Binder edits against a Paracoccaceae rhodanese domain-containing protein

The target was a rhodanese domain-containing protein from Paracoccaceae, possibly a single domain of it.

Target sequence: MMVDQKASFVKDVTEVAAASKLGDYEIIDARSPGRFRGEEDEPREGLRKGHIPNSKNVFFKSLLNDDQTFKNISELKQIFHSAGIDMSKPAITTCGSGVTAAVLNLGLELIGKTDHSLYDGSWTEWGMSPILPIATGDKK

Starting minibinder: MRPEEKVEMFEEQKDLITPLLERAENEKEFSLIVLMFKLFQRDVRRFVRRNPGFKRKLRSLVRRFRKQLEKFYEEFGGFEDDFEDV

Computed backbone of the complex, before any changes:
């Protein structure tokens, strides 16, 4: 079982930067909406506020019931649809440090979308960079 | 940010993943949960390298979480043990 060892499944910062510019992936941010918009303090000093340009926000908790089980398939599809996720594009998930992004990968898998990957550097890496672009608010 | 808050976050991540593991229905779902554990372990390892005073506590946490995963090895097929101790 080789889920995380292939370069194509775990994306690095260079691949995500290209995807952000080209728009050939849906980049889906699992963080809270406040962190995504740059309206909340980041947990690490020096970490810039905002999100990867052209990314869209699906808070990972929104996919889960109070007991930490996934919502049903119809509800999951609606959540991704409401966030504007184009299911015809491959997806890259991201979050603060990588772990909660995988909740989105599970949700995508449950609804039948198998062309998903994960950016394991996530906001900790992207937001600490002095040169990578950042968007705030609801801007792309 | 503060080391104690980060330790609390790691405990919350384990609590997030545990019910997802308990309800996994197939090999694909299990493989994604194994990925979540590998990323969790990586983050803990990096944290302990910079904060060695938390090594014992977090090693115990990672080991307990790994034990939970191991209960499902036979159900979902082989599980490759490439985890480094924390």
């Amino acid at each position: 079982m080789m889920v995380d060892q292939k370069a194509s499944f775990v994306k690095d910062v260079t691949e995500v930067a290209a995807a952000s510019k080209l728009g050939d992936y849906e980049i889906i941010d699992a963080r809270s909406p406040g962190r995504f918009r740059g309206e909340e303090d980041e947990p690490r000093e020096g970490l810039r506020k905002g999100h990867i340009p052209n990314s869209k926000n699906v808070f990972f908790k929104s996919l889960l019931n109070d007991d930490q089980t996934f919502k049903n398939i119809s509800e999951l599809k609606q959540i991704f649809h409401s966030a504007g996720i184009d299911m015809s594009k491959p997806a890259i998930t991201t979050c603060g440090s990588g772990v909660t992004a995988a909740v989105l990968n599970l949700g995508l898998e449950l609804i039948g979308k198998t062309d998903h990957s994960l950016y394991d550097g996530s906001w900790t890496e992207w937001g600490m960079s002095p040169i990578l672009p950042i968007a705030t608010g609801d801007k792309k | 940010m503060r080391p104690e808050e980060k330790v609390e976050m790691f405990e919350e991540q384990k609590d997030l993943i545990t019910p997802l593991l308990e309800r996994a229905e197939n090999e694909k779902e299990f493989s994604l949960i194994v990925l979540m554990f590998k990323l969790f372990q990586r983050d803990v390892r990096r944290f302990v390298r910079r904060n060695p005073g938390f090594k014992r506590k977090l090693r115990s946490l990672v080991r307990r979480f790994r034990k939970q995963l191991e209960k499902f090895y036979e159900e979902f097929g082989g599980f490759e043990d490439d985890f480094e101790d924390v």

All structures were computed, and every change in binding reflects how a structure prediction model scored that variant's interface, not a measurement.

The first mutant carried L32H. Leu32, on the binder's second helix, lay against the target's Phe9, Asn105, Leu106, Glu109 and His116. By the score, the mutant was far inferior to the parent sequence and was dropped. His32 lost Phe9 and Asn105, and new contacts from binder Met36 and Phe79 did not compensate. A flat, polar ring probably fitted poorly where a branched aliphatic side chain had been.

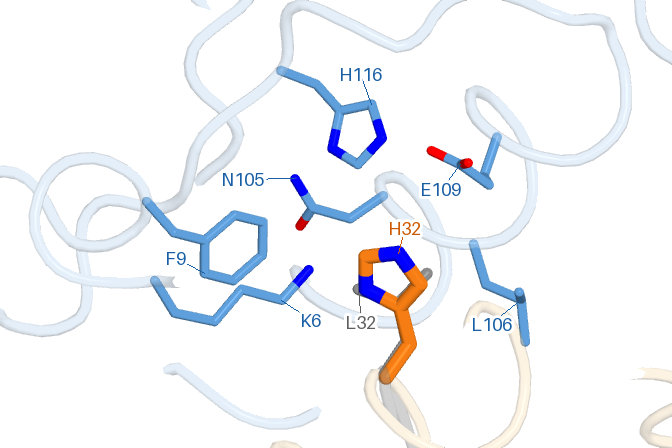
L32H, with the old side chain in gray, the new one in orange and target residues, including Phe9, Asn105 and Leu106, in blue. The close-ups each come from a single predicted structure, whose polar contacts are dashed; some don't hold up in repeat predictions, and the text doesn't count them.

Next came P19V and L20F, both on the first helix. Pro19 touched the target's Gln68, and Leu20 touched its Phe70 and Leu106. This mutant was superior by the score and became the parent sequence. Val19 added Thr69, while Phe20 added Leu64 and Val103. Elsewhere, the changes included binder Leu16 trading target Phe60 for Gln68, and binder Lys28 losing its salt bridge to Glu109. The phenyl ring may have filled the hydrophobic patch more fully, and removing proline may have regularized the helix, but the two effects were not separated.

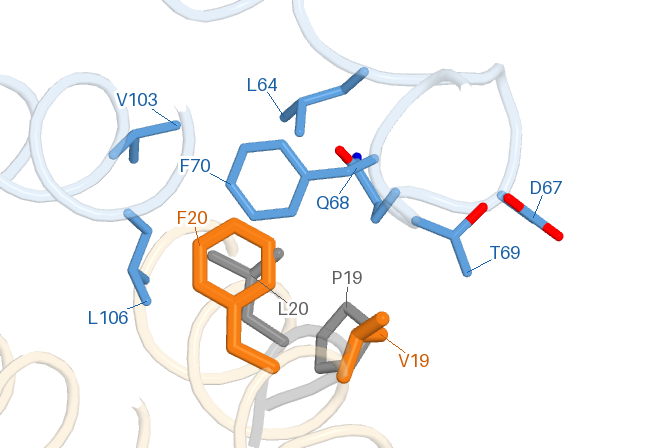
P19V and L20F near target Leu64, Gln68, Thr69, Phe70, Val103 and Leu106.

D43N altered a second-helix aspartate that formed a hydrogen bond with the target's Ser97. The score was essentially unchanged, so the parent sequence stayed. Asn43 bonded to both the side chain and the backbone of Ser97, which suggested that a neutral amide could stand in for the charge.

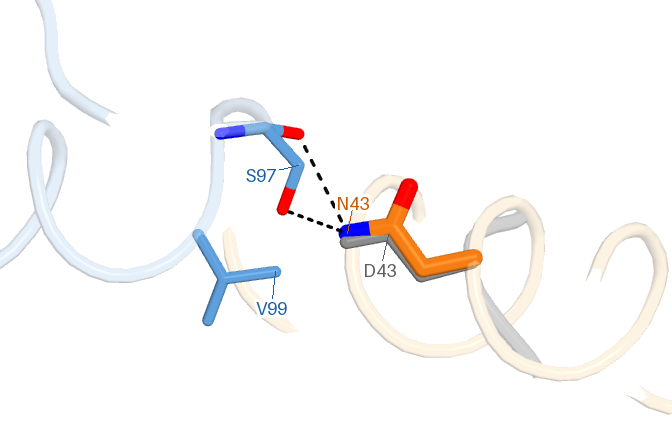
D43N beside target Ser97 and Val99.

L35F was paired with D43E. On the second helix, Leu35 rested on target Phe9, and Asp43 made the bond to Ser97. The pair scored level with the parent sequence and was not kept. Phe35 extended to Val10 and Leu118, whereas Glu43 touched Ser97 without a hydrogen bond. Either both changes mattered little or they offset each other.

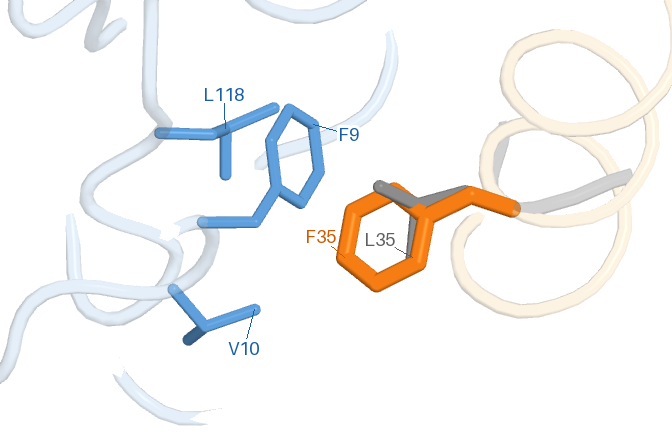
L35F with target Phe9, Val10 and Leu118.

Another mutant combined V19T and K28R. Val19 sat against the target's Gln68 and Thr69, and Lys28, on the second helix, against Glu109. The score showed no real difference, and neither edit was retained. Thr19, similar in shape to valine, kept the same neighbors. Arg28 formed a salt bridge with Glu109 and a hydrogen bond to the backbone of Thr114, perhaps too exposed to water to add much.

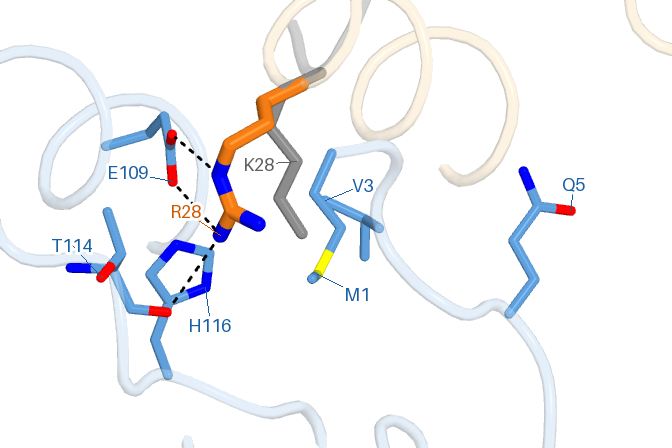
K28R among target residues including Glu109, Thr114 and His116.

L32F and D43H were then made together. Leu32 lay among target Phe9, Asn105, Leu106, Glu109 and His116, while Asp43 bonded to Ser97. The result was far inferior by the score, and it was discarded. Phe32 lost Asn105, and His43 touched Ser97 and Gly98 without the bond. Binder Glu29 and Ile33 also came off Leu106, and Val19 off Thr69. Given L32H, a ring at position 32 was the likelier cause, though His43 could not be excluded.

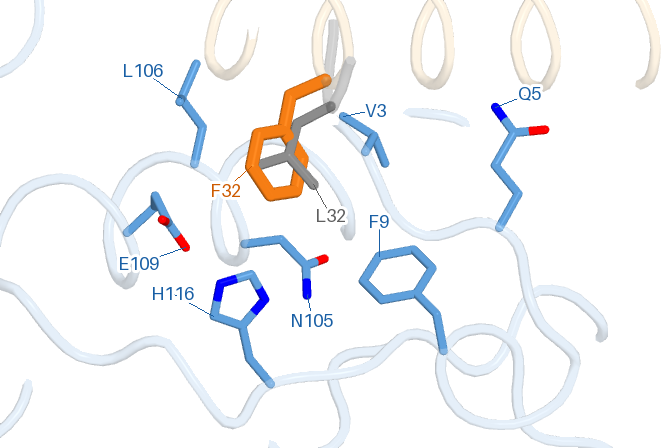
L32F with target Phe9, Asn105, Leu106, Glu109 and His116.

L16M changed a first-helix leucine whose contact in the parent sequence was target Gln68. The score found this mutant superior, and it became the new parent sequence. Met16 kept Gln68 and also reached Phe60, Leu64 and Val103, although binder Leu39 lost Leu118. The longer, flexible side chain probably reached into the hydrophobic surface beside binder Phe20 in a way leucine could not.

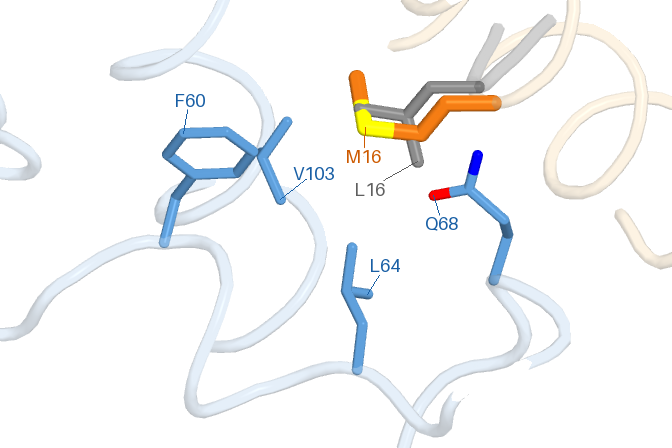
L16M with target Phe60, Leu64, Gln68 and Val103.

K28R was then tried alone, replacing the lysine that touched target Glu109. It was neither superior nor inferior by the score, and lysine remained. Arg28 again made the salt bridge and the bond to the Thr114 backbone. The cost of taking these polar groups out of water may have canceled their benefit.

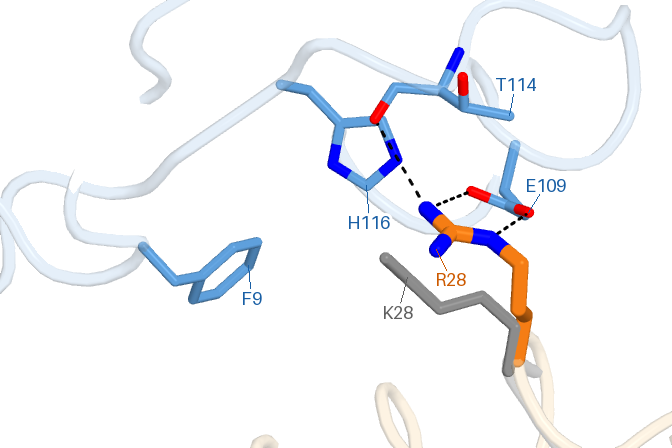
K28R near target Phe9, Glu109, Thr114 and His116.

Y73S replaced a tyrosine on the third helix that had no persistent contact with the target. The score hardly moved, and the edit was left behind. Ser73 also stayed clear of the target, which likely explained the indifference.

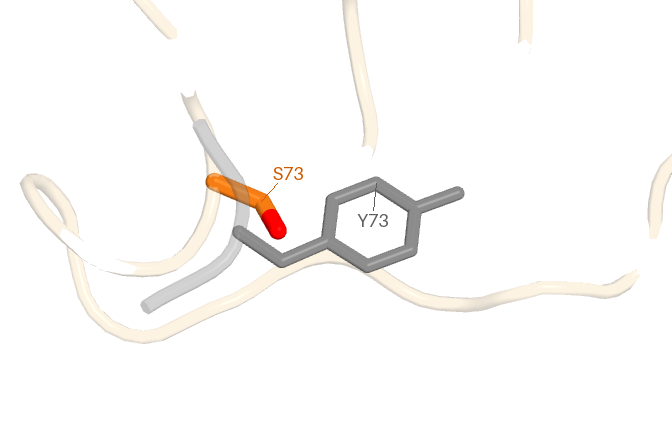
Y73S, with no target residue near enough to be drawn.

E29K reversed the charge of a second-helix glutamate lying against target Leu106. The mutant proved inferior by the score and was rejected. Lys29 still touched Leu106, so the contacts did not explain the decline. A less favorable charge balance near binder Lys28 was one possibility.

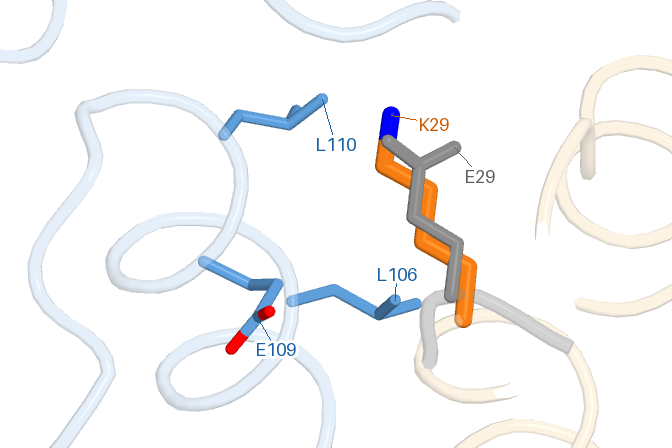
E29K beside target Leu106, Glu109 and Leu110.

Q13M swapped out a first-helix glutamine that leaned on target Val99. Its score was comparable to that of the parent sequence, which was retained. Met13 touched the same valine, and binder Leu39 regained Leu118. With no new partner in reach, the more hydrophobic side chain apparently had little to offer.

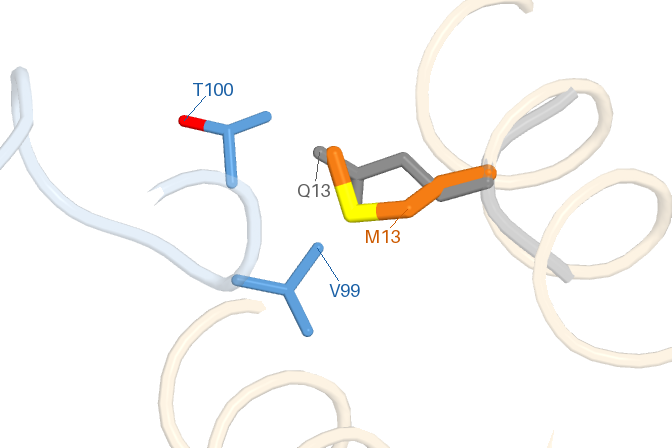
Q13M next to target Val99 and Thr100.

K28R was next combined with L32I. Lys28 touched target Glu109, and Leu32 now lay against Asn105, Leu106, Glu109 and His116. The score did not distinguish this mutant from the parent sequence, so it went no further. Arg28 made its bonds to Glu109 and Thr114, and Ile32 preserved the leucine's contacts. Unlike the rings, isoleucine seemed to fit this site.

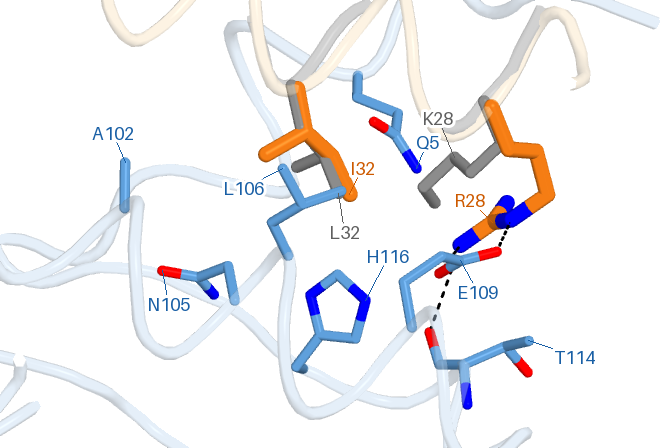
K28R and L32I with target Asn105, Leu106, Glu109, Thr114 and His116.

F20Y added a hydroxyl to the ring that sat among target Leu64, Phe70, Val103 and Leu106. By the score this was inferior, and phenylalanine stayed. Tyr20 lost Val103, and neighboring binder Met16 lost Leu64. The hydroxyl was probably hard to accommodate in a nonpolar patch, shifting the ring and disturbing the methionine too.

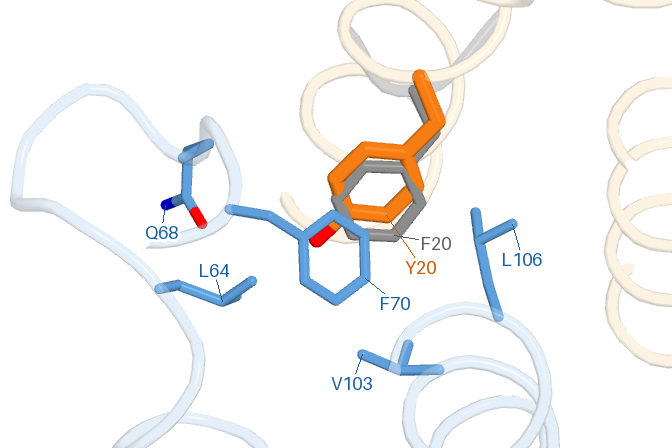
F20Y with target Leu64, Phe70, Val103 and Leu106.

L32I was also made alone, at the leucine touching target Asn105, Leu106, Glu109 and His116. The mutant was on a par with the parent sequence by the score and was not adopted. Ile32 held the same contacts, while binder Lys28 recovered its salt bridge and Leu39 its contact with Leu118. This supported the inference that the site accepts an aliphatic side chain of leucine's size, however it branches.

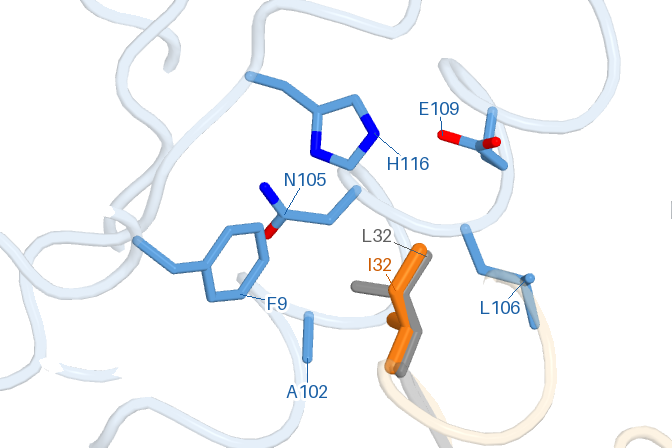
L32I among target Ala102, Asn105, Leu106, Glu109 and His116.

E25K was made alongside K28R. Glu25, in a binder loop, had no lasting target contact, and Lys28 touched Glu109. No meaningful change in score followed, and the parent sequence stood. Lys25 remained off the interface, Arg28 bridged to Glu109, and binder Ser31 and Leu32 picked up target Val3. The charge reversal was presumably tolerated because it lay outside the contact surface.

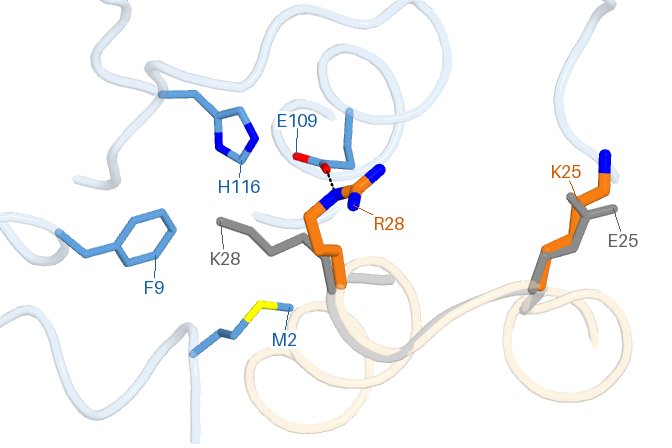
E25K and K28R, with target Met2, Phe9, Glu109 and His116.

T18S was likewise paired with K28R. Thr18, on the first helix, did not consistently touch the target, while Lys28 lay against Glu109. This mutant was equivalent by the score and was set aside. Ser18 stayed uninvolved, and Arg28 formed the salt bridge and touched Val3 and Thr114, again with no apparent benefit.

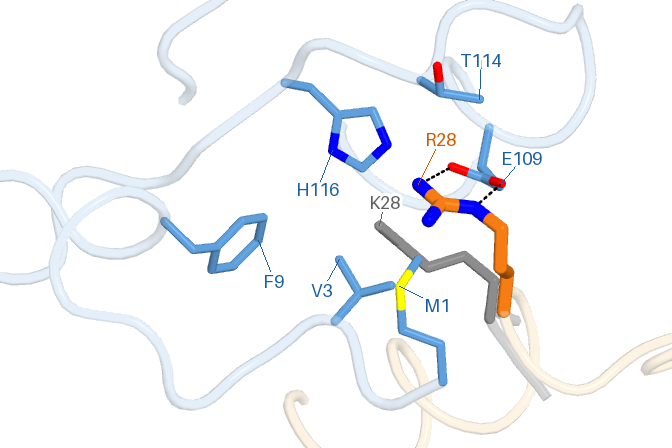
K28R near target Val3, Phe9, Glu109 and Thr114.

The best design overall carried L16M, P19V and L20F. It was far superior to the starting minibinder by the score, and its interface was predicted with confidence.

Final sequence: MRPEEKVEMFEEQKDMITVFLERAENEKEFSLIVLMFKLFQRDVRRFVRRNPGFKRKLRSLVRRFRKQLEKFYEEFGGFEDDFEDV

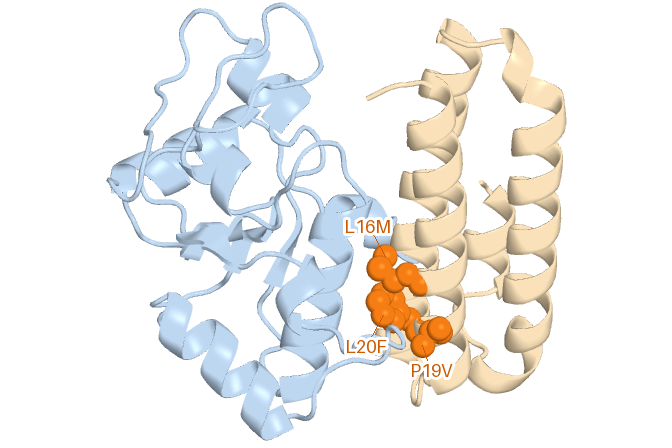
The whole final complex, with the target in pale blue, the binder in pale orange and side chains that differ from the start as orange spheres.

The predictions favored close nonpolar packing over the target's Phe60, Leu64, Phe70, Val103 and Leu106. On the binder's first helix, that meant a long, flexible methionine at 16 and phenylalanine at 20, with valine or threonine at 19 against the Gln68–Thr69 loop. On the second helix, they favored leucine or isoleucine at 32, against Asn105 and Leu106, and glutamate over lysine at 29. Binder Met36 and Leu39 covered the surface from Gly98 to Leu106, Arg23 touched Thr69, and Arg42 bonded to the Ser97 backbone and Asp120, but none of these was varied.

Extra polar bonds from position 28 or 43 brought no predicted gain in binding, and neither did the changes at 13, 18, 25, 35 or 73. The predictions argued against a hydroxyl on the ring at 20, lysine at 29 and histidine at 32, and probably against other aromatic rings at 32 as well.